# Fitting a nanobody to an acidic helical patch on a Bacillus cytosolic protein

How does a small binder hold a surface that is mostly charge, with only a little grease between the charges? That is the problem posed here by a cytosolic protein from Bacillus. Acidic side chains line helices at the site, a few aliphatic ones sit among them, and lysines lie at the edges. A binder must answer the negative charge, cover the greasy spots and keep its own positive charges away from the lysines.

The structures and the binding outcomes below all come from a prediction model, not from experiments. Whether any of these designs really binds is unknown.

Target sequence: MSVLQKIQGFFSTHAETSDRHPVDELKSRYYKATAKQALEAVLDTLEGLDGCTVISVSEERGEVNAEAKKPRKSFVVATVVSVRPFETAVDFNVSTETFLPTDFGSSRGMVSTFYKELDRKLTKAKPNN

Starting nanobody sequence: QVQLQESGGGLVQAGGSLRLSCTASGRTSSIRKMGWFRQAPGKDREFVAAIRWKSGYTDNAGSVKGRFTISRDNAKNTVYLQMNSLKPEDTAVYYCAAAERGAFFDNEEAPYWGQGTQVTVSS

Backbone model:
Amino acid sequence: MSVLQKIQGFFSTHAETSDRHPVDELKSRYYKATAKQALEAVLDTLEGLDGCTVISVSEERGEVNAEAKKPRKSFVVATVVSVRPFETAVDFNVSTETFLPTDFGSSRGMVSTFYKELDRKLTKAKPNN
Amino acid sequence: QVQLQESGGGLVQAGGSLRLSCTASGRTSSIRKMGWFRQAPGKDREFVAAIRWKSGYTDNAGSVKGRFTISRDNAKNTVYLQMNSLKPEDTAVYYCAAAERGAFFDNEEAPYWGQGTQVTVSS
């Protein structure tokens, strides 16, 4: 986890999660759930967010696209991928619509909020197994 | 408080169709998901279909996929279950359910249930 990478993430207009993300808060999270259960929890999370509208859902691709209007207009893509029969990874890609070179951490804050809500709805899988 | 009223059950021949309705009343603005469960004599209650209120996303049990369609009318606070190509094994009491959080079985709250409507499919 590089200090430079943390600074760059704060001064960007998007946040994307991944397994090896240098910022712990943006590492992919795994849940003890089927892909369908995880997709349901993602939909519940996004639908519960004020100003957020789900645009499309692809169960086949494990993908949900949404638009959030608060605090700024943002585009959210959530993906669910089953890695074992009862273990599913959930990832987010959030992009804030702005002509500025930064969104002041807004996209990263939204990812953190989404994962906090998912953790309430699902049981996290242990990272080491 | 949410109250659910089912209607549309009855006797139908195999291969026929029925449409169930469930109307919610009371504090309905908090409902996030509605759906249908069924219970045949001597069996556990099983999931049939659900629809999310805002997005309209639907989920059907595998045993009824392609035959049953759930839909909603938000203005009437009503969900429908269109049941086509009915089989004798679809005979059951059908219960409407509503969830305020988005899962029917949440750690913090149970779903609301209707009283049920009988569907009987004769051969």

Residues are numbered sequentially along each chain, not by an antibody scheme. On the target, E40, D44 and E47 supply helical negative charge, with E59 in a nearby loop. L39, L43, V54 and V57 are the greasy spots, and K36 and K121 are basic.

In the starting nanobody's modelled pose, CDR2 does most of the work. R52 forms salt bridges with E40, D44 and E47, while D59 pairs with K36. In CDR1, R32 pairs with D44 and K33 with E40. Two spots look less comfortable: the binder's K65 lies near K36, and its R101 near the target's R120.

Each candidate below is built on the incumbent, the best design so far.

## 1. S55T

S55 sits in CDR2, where both its backbone and its side chain hydrogen-bond to the target's E47. The replacement, threonine, keeps the hydroxyl and adds a methyl group.

The candidate is predicted to bind more weakly, so the starting design remains the incumbent. The model does not place T55 reliably, so its contacts can't be read. One plausible inference is that this tight spot has little room for the extra bulk.

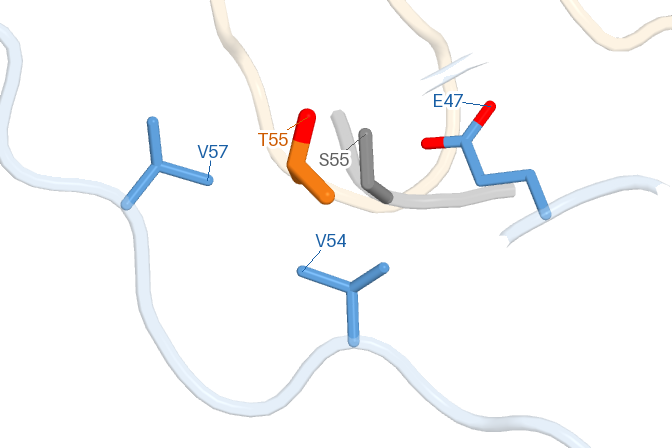
Close-up of S55T near target residues E47, V54 and V57, with the old side chain gray, the new one orange and the target's residues blue. These views use one predicted model apiece and draw its polar contacts as dashes; the text goes by what most predictions agree on, which may be fewer bonds.

## 2. G102I

G102, in CDR3, only grazes the target's D44. Isoleucine puts a large greasy side chain where there was none.

This replacement is expected to hurt binding, and the incumbent stands. I102 has no dependable modelled position. A bulky, nonpolar group probably suits the neighborhood of a charged aspartate poorly.

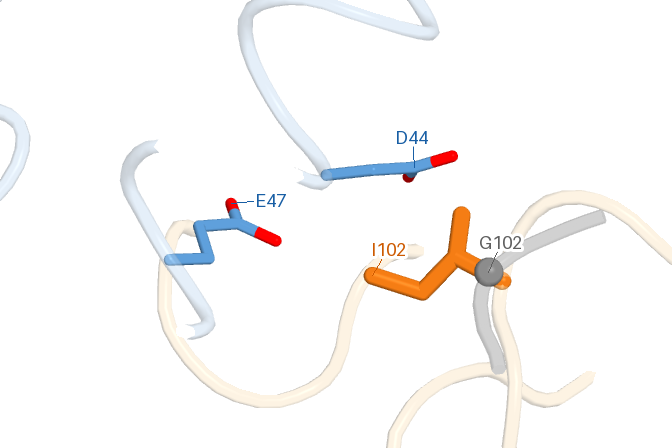
Close-up of G102I near target residues D44 and E47.

## 3. R32S/R52A/G102S

Three replacements arrive together. R32S removes the CDR1 partner of D44. R52A removes the CDR2 arginine that pairs with E40, D44 and E47 and also lies against L43. G102S adds a small polar group beside D44.

Predicted binding is weaker again, and the incumbent is kept. None of the new side chains is placed with confidence. Losing two positive charges opposite acidic residues is a likely reason, though the trio can't show how much each replacement matters.

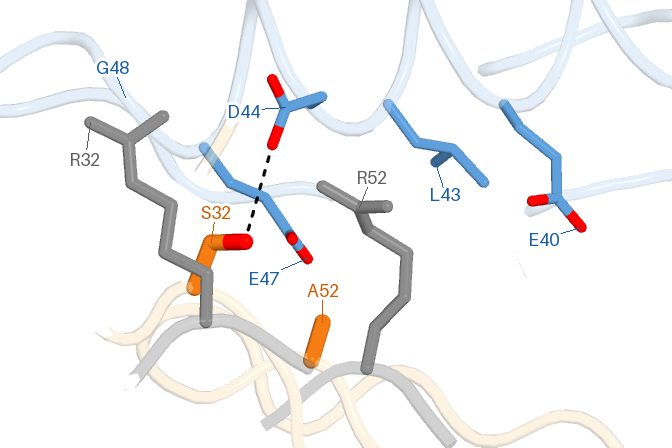
Close-up of R52A and R32S near target residues E40, L43, D44 and E47.

## 4. R52Y/S55L/G102D

Here R52 gives way to tyrosine, which is large and aromatic but uncharged. S55, bonded to E47, becomes leucine, and G102, at the edge of D44, becomes aspartate.

The model expects this candidate to bind more weakly, so nothing is carried forward. It offers no reliable contacts for the new residues. The shift in charge is a reasonable suspect: a positive group leaves an acidic patch and a negative one arrives.

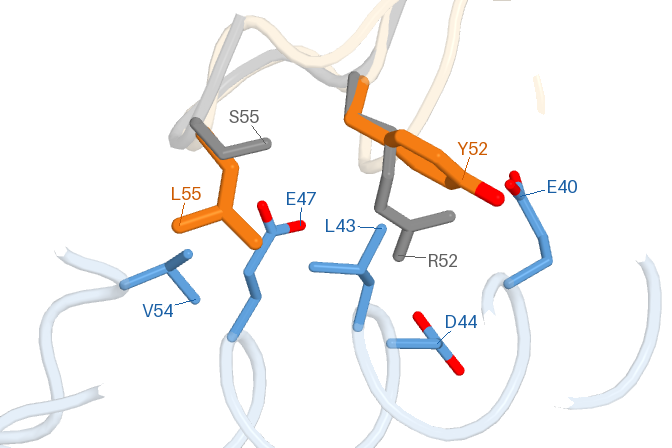
R52Y and S55L laid onto the earlier design's pose, near target residues E40, L43, D44, E47 and V54.

## 5. R52L/K54R/S55I

This candidate changes three CDR2 neighbors. R52, with its salt bridges, becomes leucine. K54, whose side chain hydrogen-bonds to the backbone of E47, becomes arginine and keeps its charge. S55 becomes isoleucine.

The combination is predicted to bind more weakly than the incumbent, which stays in place. The new side chains can't be placed confidently. Leucine might suit L43, but it can't answer the acids around it, which may be part of the cost.

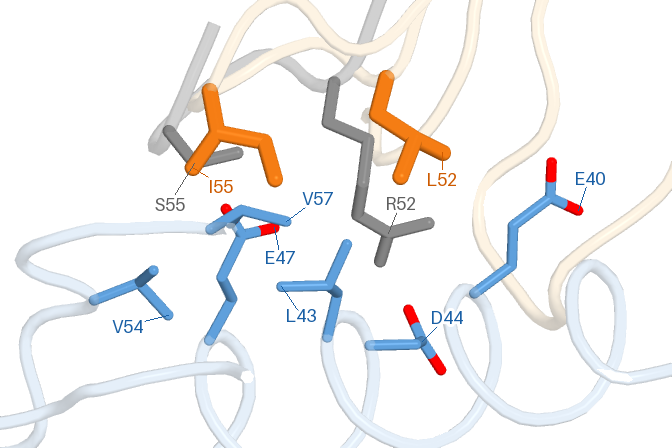
Close-up of R52L and S55I near target residues E40, L43, D44, E47, V54 and V57.

## 6. Y57E

Y57, in CDR2, lies against the target's L43 and V57 and hydrogen-bonds to E59. Glutamate replaces this aromatic ring with a negative charge.

Weaker binding is predicted, and the incumbent holds. The pose of E57 is uncertain, but the chemistry suggests a cause: a carboxylate brings repulsion near E59 and gives little to the greasy side chains.

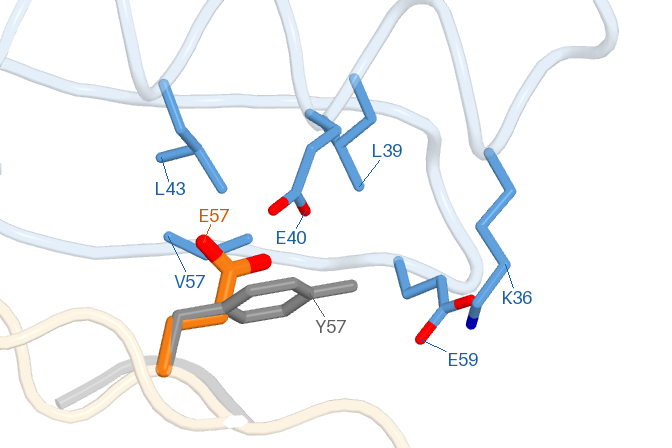
Y57E laid onto the earlier design's pose, near target residues L39, E40, L43, V57 and E59.

## 7. A103P

A103 is a CDR3 residue with no lasting contact to the target. Proline is larger and stiffer.

This candidate is predicted to bind more tightly and becomes the incumbent. P103 now rests against E40, A41 and K121, and its neighbor F104 gains contact with Q37 and L122. The extra nonpolar surface, perhaps with a stiffer loop, is a likely source of the gain.

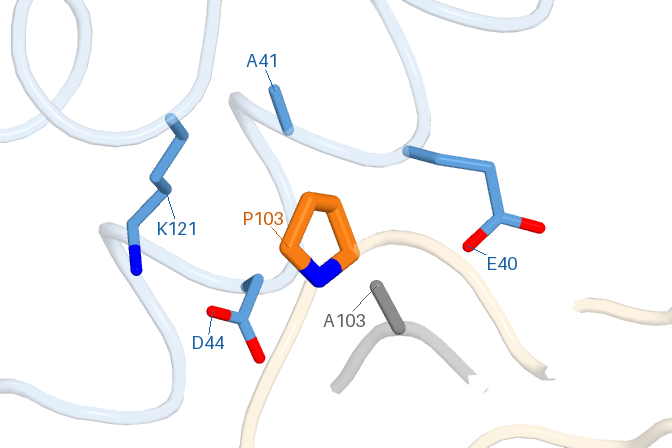
Close-up of A103P near target residues E40, A41, D44 and K121.

## 8. R52Y/Y57F/F104L

On the new incumbent, R52 again becomes tyrosine. Y57, now touching L39, E40, L43 and V57 and still bonded to E59, becomes phenylalanine and loses its hydroxyl. F104, against Q37 and L122, becomes leucine and loses its ring.

Predicted binding is much weaker, so A103P remains the latest change carried forward. No new contact can be trusted. The candidate gives up a charge, a hydroxyl and an aromatic ring at once, and any of these may contribute.

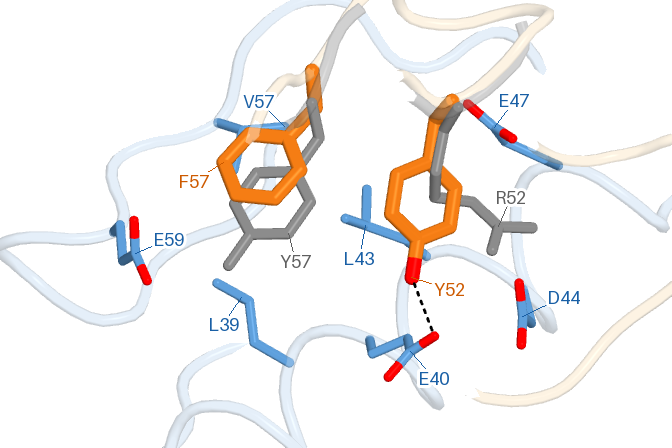
Close-up of R52Y and Y57F near target residues L39, E40, L43, D44, E47, V57 and E59.

## 9. A110F

A110 lies in CDR3 without a steady target contact. Phenylalanine replaces its small methyl group with a large aromatic ring.

The model predicts much tighter binding, and this candidate becomes the incumbent. Yet F110 doesn't touch the target either. F104 gains contact with E40, while K33 and R52 lose their salt bridges to E40 and Y57 loses L39. These contacts don't explain so large a gain; F110 may act indirectly, by supporting the nanobody's own loop.

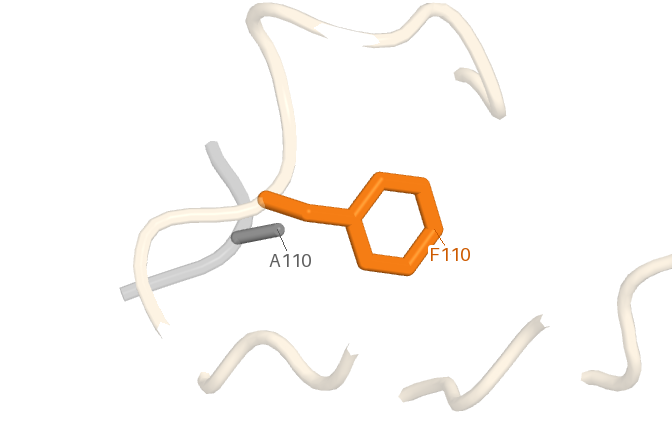
Close-up of A110F, with no target residue close enough to be drawn.

## 10. R32I/W53L/N107D

R32 still pairs with D44 and also hydrogen-bonds to its backbone; isoleucine can do neither. W53 in CDR2 and N107 in CDR3 have no steady target contacts, and they become leucine and aspartate.

The trio is expected to help, and all three replacements are carried forward. I32 merely brushes D44, L53 and D107 stay clear of the target, and Y57 gains a hydrogen bond to E40. The contacts don't account clearly for the improvement, and no single replacement can be credited.

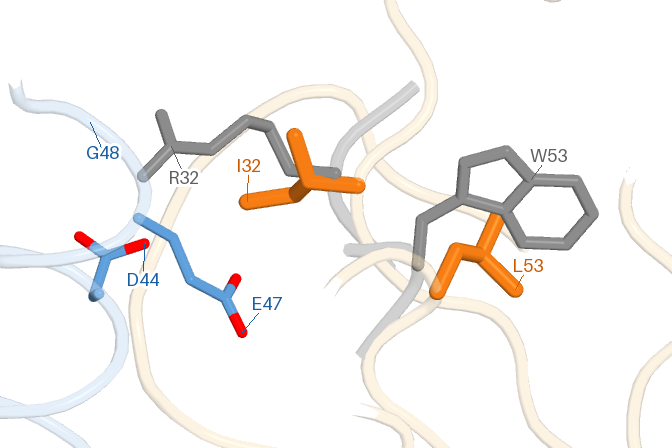
Close-up of R32I and W53L near target residues D44, E47 and G48.

## 11. E100D/D107E/P111D

All three positions are in CDR3, and none steadily touches the target. E100D and D107E swap one acid for another, while P111D trades a rigid ring for a negative charge.

Predicted binding is about the same, so the incumbent is retained. The new residues make no steady target contact either, which fits the lack of any clear effect.

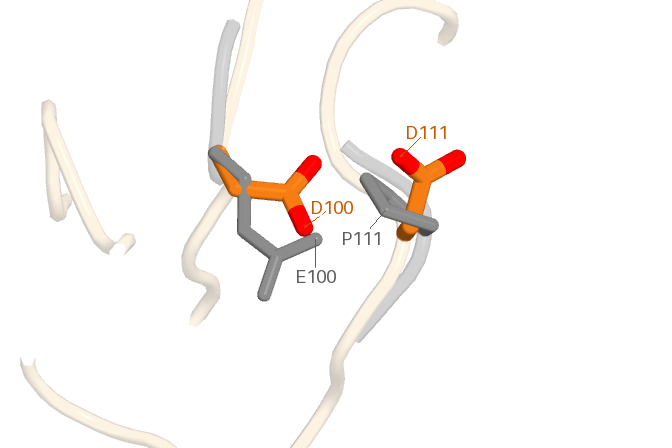
Close-up of E100D and P111D, with no target residue close enough to be drawn.

## 12. R52L/K54R/Y57R

CDR2 changes again. R52, now paired with D44 and E47, becomes leucine. K54, which holds the backbone of E47 and lies against that residue, becomes arginine. Y57, in contact with E40 and L43, also becomes arginine.

This candidate is predicted to bind far more weakly, and the incumbent survives. The new side chains have no reliable placement. The positive charge added at 57 evidently doesn't make up for the combined losses, perhaps because that spot also needs an aromatic ring against L43.

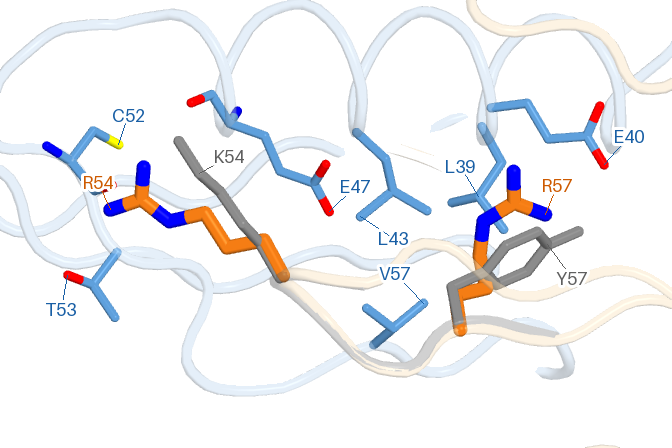
Y57R and K54R laid onto the earlier design's pose, near target residues L39, E40, L43, E47 and V57.

## 13. R52Y/S55P/F105W

R52 becomes tyrosine once more. S55, bonded to E47 and touching V54, becomes proline. F105, a CDR3 residue just within reach of E40, becomes the larger tryptophan.

A large loss of binding is predicted, leaving the incumbent unchanged. None of the three is confidently posed. Proline has no hydroxyl and tyrosine has no positive charge, so weaker engagement of E47 is a fair inference.

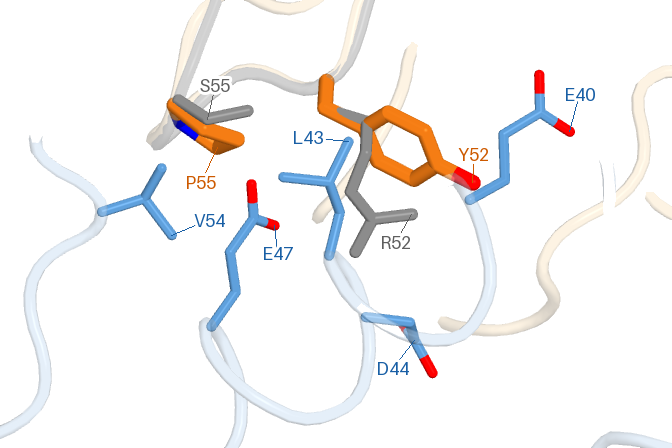
R52Y and S55P laid onto the earlier design's pose, near target residues E40, L43, D44, E47 and V54.

## 14. Y57F/F104L/F105Y

This time R52 is untouched. Y57F removes the hydroxyl from a residue that hydrogen-bonds to E40. F104L removes the ring resting on Q37 and E40, and F105Y adds a hydroxyl near E40.

The model again expects much weaker binding, and the incumbent stays. It can't place the replacements with confidence. Loss of the Y57 hydroxyl, the F104 ring or both may be responsible.

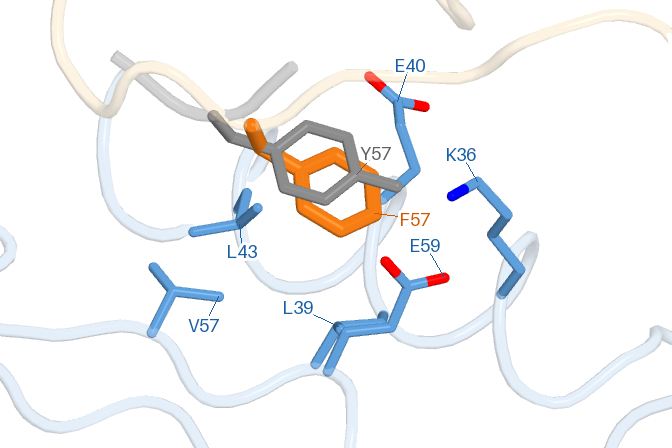
Close-up of Y57F near target residues K36, L39, E40, L43, V57 and E59.

## 15. R52N/K54N/Y57N

Asparagine replaces three CDR2 contact residues: R52 with its salt bridges to D44 and E47, K54 at the backbone of E47, and Y57 against E40 and L43.

Predicted binding falls sharply, and the candidate is set aside. The asparagines have no dependable pose. They are polar, but they carry neither the positive charge nor the aromatic surface they replace, a likely reason for the loss.

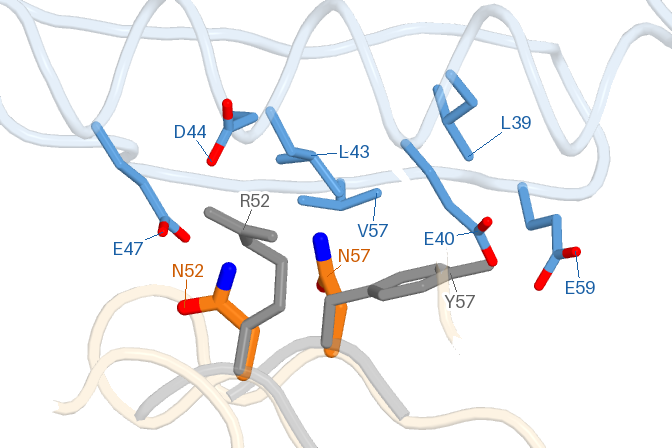
Y57N and R52N laid onto the earlier design's pose, near target residues L39, E40, L43, D44, E47, V57 and E59.

## The design that remains

The overall best is the candidate from section 10, which carries R32I, W53L, A103P, N107D and A110F. It is predicted to bind much more tightly than the starting nanobody.

Final nanobody sequence: QVQLQESGGGLVQAGGSLRLSCTASGRTSSIIKMGWFRQAPGKDREFVAAIRLKSGYTDNAGSVKGRFTISRDNAKNTVYLQMNSLKPEDTAVYYCAAAERGPFFDDEEFPYWGQGTQVTVSS

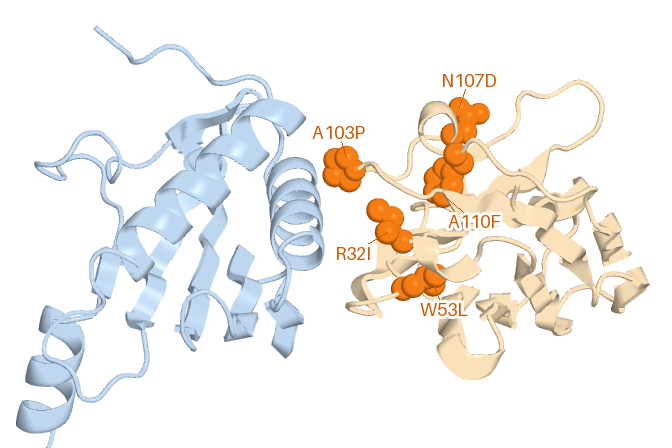
The whole final complex, with the target pale blue, the binder pale orange and the side chains that differ from the start shown as orange spheres.

## What this target wants from a binder

The predictions favor a CDR2 that answers acid with base. Position 52 calls for arginine, facing D44 and E47: alanine, leucine, tyrosine and asparagine all appear in weaker candidates, though always alongside other replacements. Lysine at 54 complements it at E47, but its own contribution is never isolated.

Position 55 favors small, polar serine. Threonine alone is predicted to hurt, and larger residues appear only in losing groups. Position 57 favors tyrosine, which offers both a ring for L43 and a hydroxyl. Glutamate alone hurts there, while phenylalanine, arginine and asparagine fare badly in company. D59 pairs with K36 throughout and was never varied.

In CDR3, proline at 103 helps on its own, resting on A41 and D44 in the final model. Phenylalanine at 104 seems worth keeping, since both groups containing leucine there do much worse. Phenylalanine at 110 helps greatly without touching the target, a reminder that residues outside the contact surface can matter. Glycine at 102 is best left alone, as isoleucine there is predicted to hurt.

Position 32 remains open: its arginine is lost in both a weaker group and a stronger one, so that salt bridge may be dispensable. Above all, the predictions advise against removing positive charge opposite D44 and E47, adding negative charge near E59, or crowding the serine beside E47.